# Substitutions in a nanobody designed against beta-hydroxyacyl-ACP dehydratase

The target is beta-hydroxyacyl-ACP dehydratase from Lentisphaerota.

Target sequence: MAGSLVLDSDFPGFRGHFPGNPILPGACLIEAAVQLISCGTGKALLLAEVERVKFFSPVKPGEEVKLDFNIEYLPDAISAKGTMMSGDRKICTMKLKMTAGCCAG

Starting nanobody, numbered sequentially along the chain: QVQLQESGGGLVQTGGSLRLSCKASGRTFILYTMAWSRQAPGKQREFVASIRLSRGRAYYSGSVKGRFTVSRDNAKETVYLQMNDLKPEDSAVYYCAASTLRFQVLSSPFYQYWGRGTQVTVSS

All structures and binding effects described here are predicted by computation, and none has been measured experimentally.

## Mutant 1: F103M

Predicted affinity is lower with F103M in the nanobody's CDR3. The original phenylalanine lies against target L5 and L7, and against A32 and Q35 of a target helix. Methionine is also hydrophobic, but it is narrower and more flexible, and may fit less well in this particular loop. The mutant cannot be placed reliably on the target, so its contacts are unknown. The starting design remains the current lead.

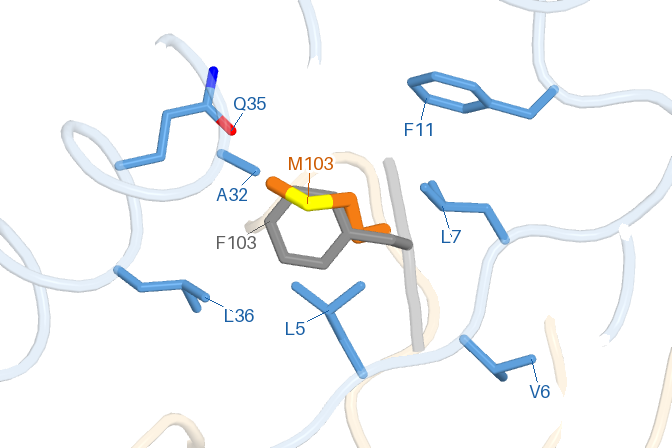
F103M near target L5, L7, A32 and Q35, with the old side chain in gray, the new one in orange and target residues in blue. Only one of the repeated predictions is pictured each time, with dashes for its possible hydrogen bonds; a bond that most other predictions lack is treated as absent in the text.

## Mutant 2: S107Y

With S107Y, also in CDR3, the modelled interaction gets weaker. Serine sits against target G3 and hydrogen bonds to the backbone of target S4, a close approach that suits a short side chain. Tyrosine holds its hydroxyl at the far end of a ring and is unlikely to make the same bond. No dependable binding geometry emerges, and S107 stays.

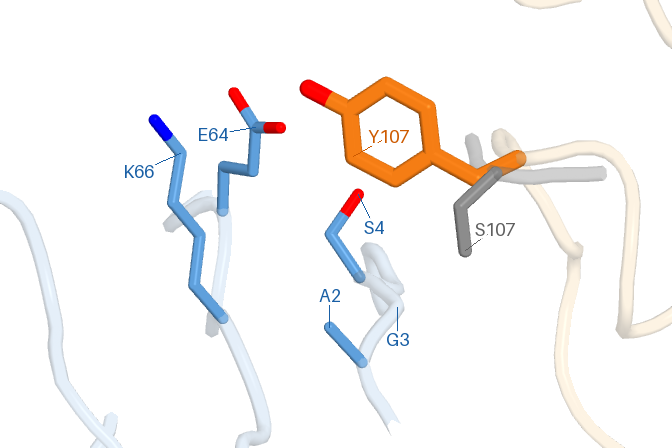
S107Y beside target A2, G3 and S4.

## Mutant 3: S107Q

S107Q scores below the current lead and leaves the nanobody's placement uncertain. Glutamine can donate a hydrogen bond, but its amide extends well beyond the serine hydroxyl that meets the target S4 backbone. Together with the tyrosine result, this suggests that polarity is useful here only on a short side chain. Serine is retained.

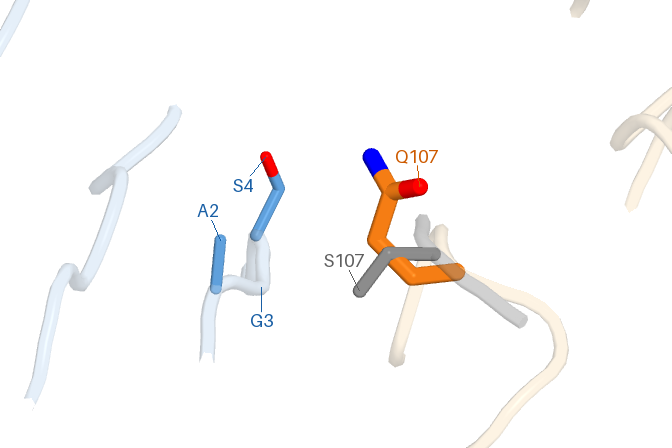
S107Q with target A2, G3 and S4.

## Mutant 4: Y32K

The CDR1 substitution Y32K leaves predicted affinity essentially unchanged. Neither tyrosine nor lysine makes a persistent contact with the target, so the added positive charge finds no steady partner. Elsewhere, nanobody R52 loses its salt bridge to target D10, with no evident net cost. The substitution is not carried forward.

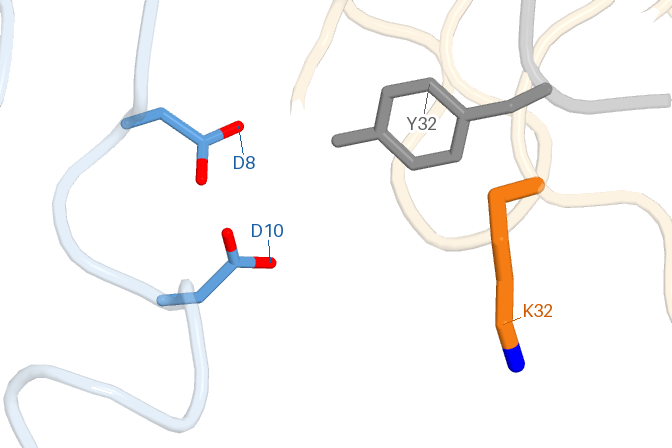
Y32K shown with target D8 and D10.

## Mutant 5: R57S

R57S, in CDR2, is predicted to stabilize the complex. The arginine only grazes target D8, whereas serine forms a hydrogen bond to it. An arginine might seem the natural partner for an aspartate, but nanobody R52 and R55 already supply positive charge to this acidic loop. A small, well-placed hydroxyl appears to be worth more than another long cation. This mutant becomes the current lead.

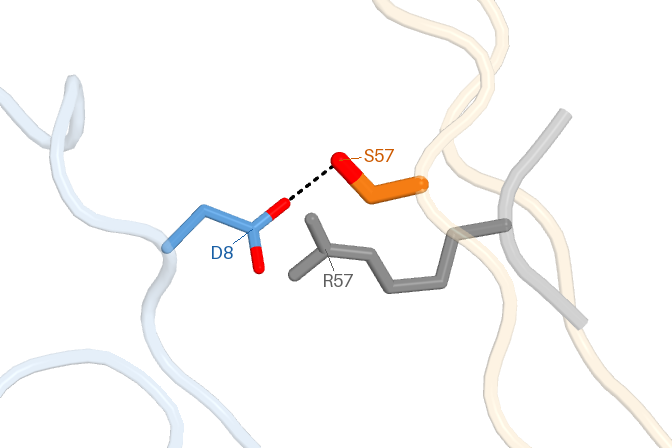
R57S next to target D8.

## Mutant 6: Y59H and F103Y

Combining Y59H in CDR2 with F103Y in CDR3 gives a predicted loss. In the current lead, Y59 rests against target V6 and hydrogen bonds to D8, while F103 contacts target L5, L7, A32, Q35 and L36. Histidine may be too short to serve both partners of Y59, and tyrosine brings a hydroxyl into the largely nonpolar surroundings of position 103. The mutant's contacts are unresolved, and either substitution could be responsible. Neither is kept.

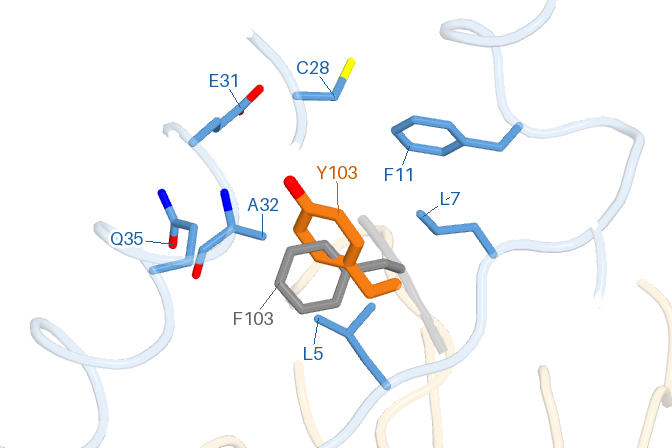
F103Y among target L5, L7, C28, A32 and Q35.

## Mutant 7: F103M

F103M, now made in the design carrying S57, lowers predicted affinity. It removes the ring that spans target L5 and L7 on one side and A32, Q35 and L36 on the other, and the model offers no trustworthy arrangement for the methionine. The change in CDR2 has evidently not made this CDR3 any more accommodating. The current lead keeps F103.

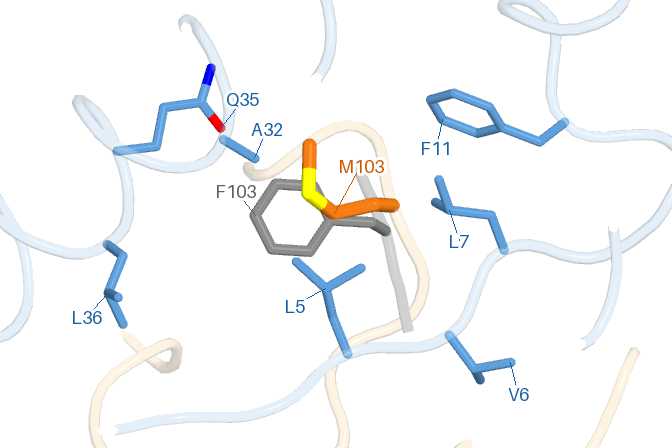
F103M with target L5, L7, A32, Q35 and L36.

## Mutant 8: Q112P

Q112P is predicted to destabilize the complex. The glutamine, near the end of CDR3, touches target C39 on the helix. Proline shortens the side chain, removes the backbone NH and restricts the backbone angles, so it could disturb both that contact and the shape of the loop. Without a reliable model of the complex these effects cannot be separated, and Q112 stays.

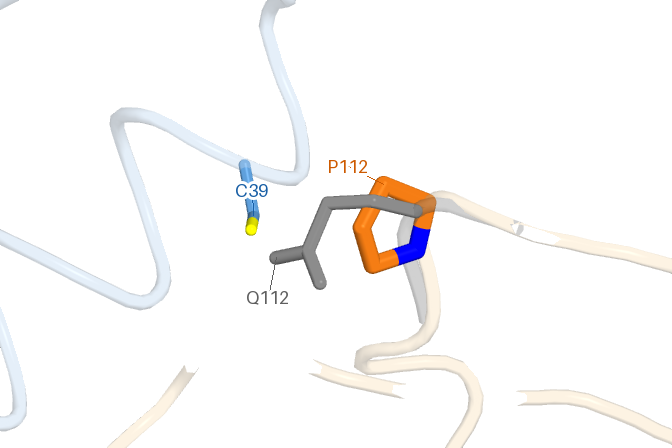
Q112P near target C39, with the mutant laid onto the earlier design's pose.

## Mutant 9: Y59R

The modelled interaction is weaker with Y59R. Tyrosine offers a flat ring to target V6 and a hydroxyl to target D8. Arginine could in principle pair with the aspartate, but no well-defined complex supports this. The ring contact with V6 may matter more than extra charge in an already basic CDR2. Y59 is retained.

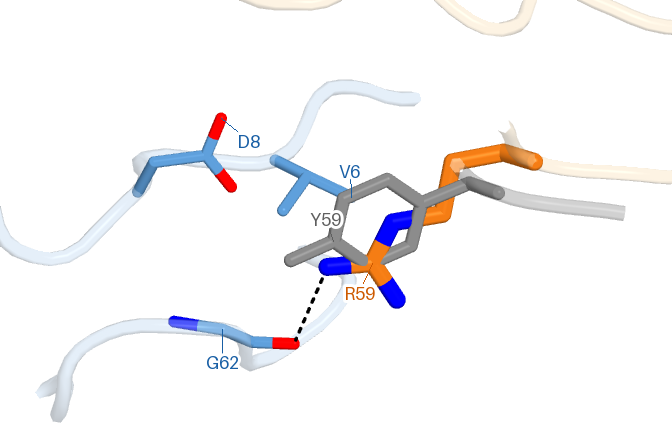
Y59R beside target V6, D8 and G62.

## Mutant 10: V105L

V105L, in CDR3, brings a large predicted loss. The valine makes only marginal contact with target S4 and L5, which does not explain so large an effect, and the leucine mutant has no reliable placement. Its neighbours, nanobody Q104 and L106, form backbone hydrogen bonds to target V6 and S4, so one possibility is that the substitution upsets this stretch as it stands in the current lead. It is not adopted.

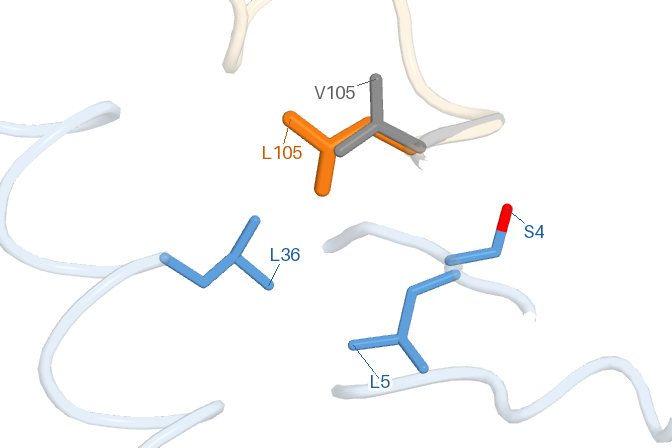
V105L with target S4, L5 and L36.

## Mutant 11: R55I and Y59H

Together, the CDR2 substitutions R55I and Y59H score far below the current lead. R55 lies against target D10 and forms a salt bridge with it, which isoleucine cannot do. Histidine meanwhile replaces the tyrosine that contacts target V6 and D8. Altering both probably undermines the hold on the acidic loop, but the bound geometry is uncertain and neither has been tested alone. Both are discarded.

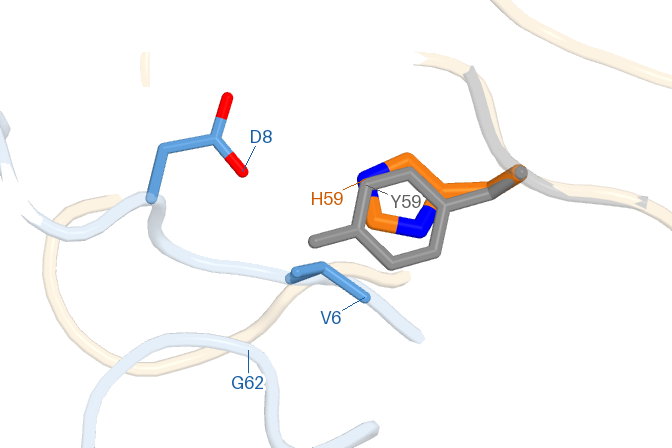
Y59H near target V6, D8 and G62, with the mutant superimposed on the earlier design's pose.

## Mutant 12: Q104Y

Predicted affinity falls with Q104Y in CDR3. The glutamine engages target V6 through a hydrogen bond between the two backbones, which tyrosine could in principle keep. Its long phenolic side chain may instead be hard to fit beside the target loop, although the complex is too poorly defined to show this. The current lead is unchanged.

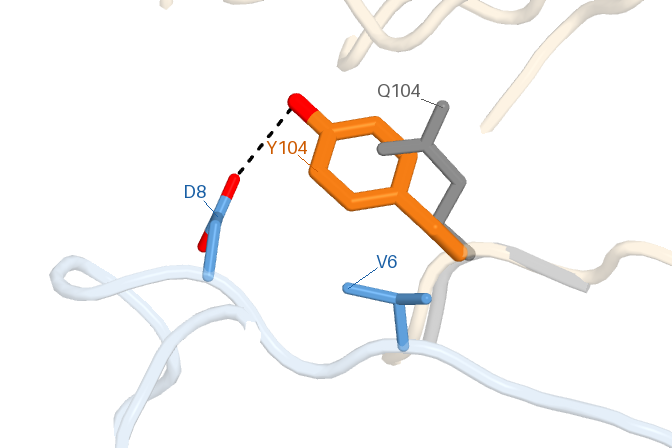
Q104Y beside target V6 and D8.

## Mutant 13: Q104H

Q104H produces a large predicted gain. Histidine preserves the backbone hydrogen bond to target V6, lies against both V6 and D8, and adds a hydrogen bond to D8. The compact imidazole seems to suit a site where a nonpolar residue adjoins an acid, offering a flat face and a polar nitrogen with less bulk than tyrosine.

The surrounding contacts also shift. Nanobody S57 and Y59 give up their hydrogen bonds to target D8, S57 bonds to D10 instead, and nanobody F110 reaches target C39. Nanobody R55 comes close to target R15, a pairing of like charges that is apparently tolerated. This mutant, carrying S57 and H104, becomes the current lead.

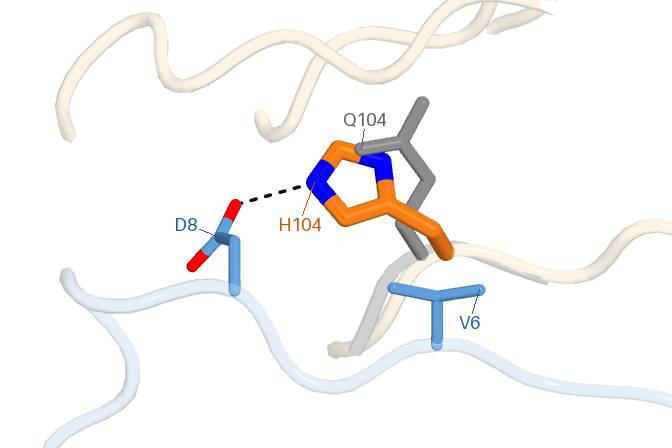
Q104H with target V6 and D8.

## Mutant 14: P109L

P109L, in CDR3, scores below the current lead. Proline has no persistent target contact in this design, whereas leucine reaches target M1 and G40. However, nanobody F110 loses its contact with target A2, and the S57 hydrogen bond moves from target D10 back to D8. The new peripheral contacts may not compensate for losing proline's restraint on the loop. P109 is kept.

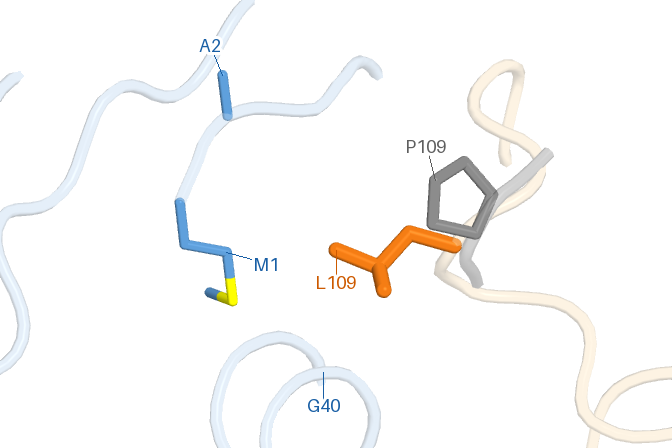
P109L near target M1, A2 and G40.

## Mutant 15: L106T

The CDR3 substitution L106T weakens the modelled interaction. Threonine keeps the backbone hydrogen bond to target S4 but loses the leucine's side-chain contacts with S4, V6 and E64. Nanobody F110 also parts from target A2. Backbone pairing thus appears to be only part of this position's contribution, with the rest coming from a nonpolar side chain long enough to cover the neighbouring surface. Leucine stays.

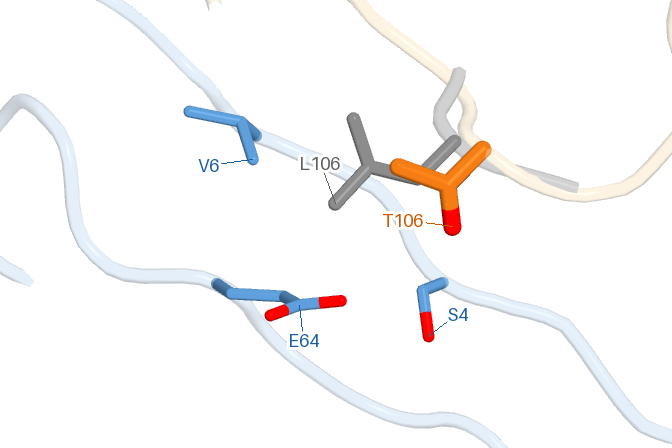
L106T with target S4, V6 and E64.

## Mutant 16: F103M and V105L

With F103M and V105L together in CDR3, predicted affinity is much higher. M103 keeps the phenylalanine's contacts with target L5 and L7 and reaches C28, while giving up A32, Q35 and L36. Nanobody L101 gains contacts with target E31 and A32 and leaves C39. L105, like the valine before it, only brushes target S4 and L5. Elsewhere, nanobody S57 switches from target D10 to D8, and F110 loses contact with target M1.

Each substitution gave a predicted loss when made alone, but those mutants still carried Q104. The reversal could reflect cooperation between the two, the presence of H104 between them, or both, so neither can take the credit. The contacts suggest that CDR3 settles differently against the target helix. Both substitutions are carried forward.

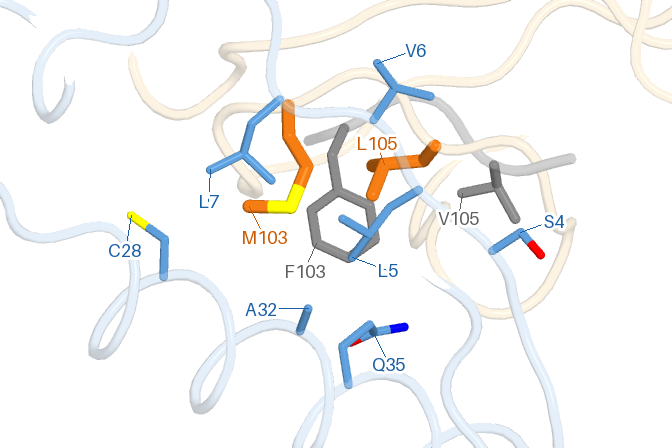
F103M and V105L among target S4, L5, L7, C28, A32 and Q35.

## The final design

The best design overall carries R57S, F103M, Q104H and V105L. It scores far above the starting nanobody, and its interface is predicted with confidence.

Final sequence: QVQLQESGGGLVQTGGSLRLSCKASGRTFILYTMAWSRQAPGKQREFVASIRLSRGSAYYSGSVKGRFTVSRDNAKETVYLQMNDLKPEDSAVYYCAASTLRMHLLSSPFYQYWGRGTQVTVSS

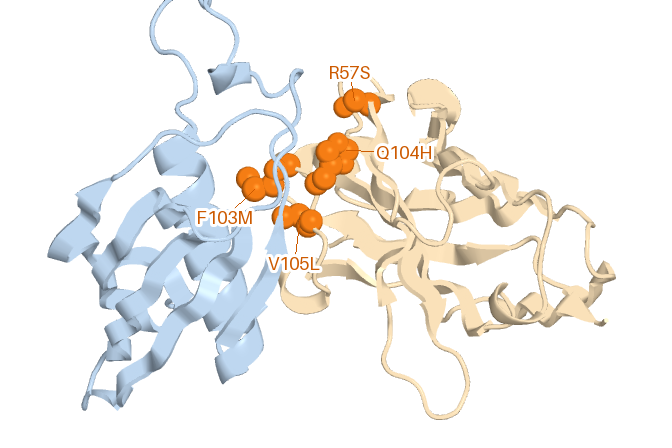
The whole final complex, with the target in pale blue, the nanobody in pale orange and side chains that differ from the start as orange spheres.

## What the target wants from a binder

The predictions favor a CDR3 that runs along the target's N-terminal strand and the loop that follows, with backbone hydrogen bonds from nanobody positions 104 and 106 to target V6 and S4. Histidine is preferred at 104, where it also engages target D8, and leucine at 106, where it covers S4, V6 and E64. Position 107 favors a small hydroxyl that can meet the target S4 backbone.

Toward the target helix, the models favor mostly nonpolar side chains. In the final design, nanobody L101 meets target E31, A32 and Q35, M103 meets L5, L7 and C28, and F110 meets G3, S4, A32 and L67. Nanobody P109 now lies against target L36 and C39, and both its backbone and Q112 hydrogen bond to target Q35. Positions 103 to 105 are best treated as a unit, since M103 and L105 are favored only in the design that has both of them and H104.

At the acidic loop, the predictions favor specific hydrogen bonds over added charge. Nanobody R52 forms a salt bridge with target D8, S57 hydrogen bonds to the same residue, R55 lies against target D10, and Y59 covers target V6. The models disfavor long side chains at 107, tyrosine at 104, threonine at 106, leucine at 109, proline at 112 and arginine at 59, as well as histidine at 59 paired with either F103Y or R55I.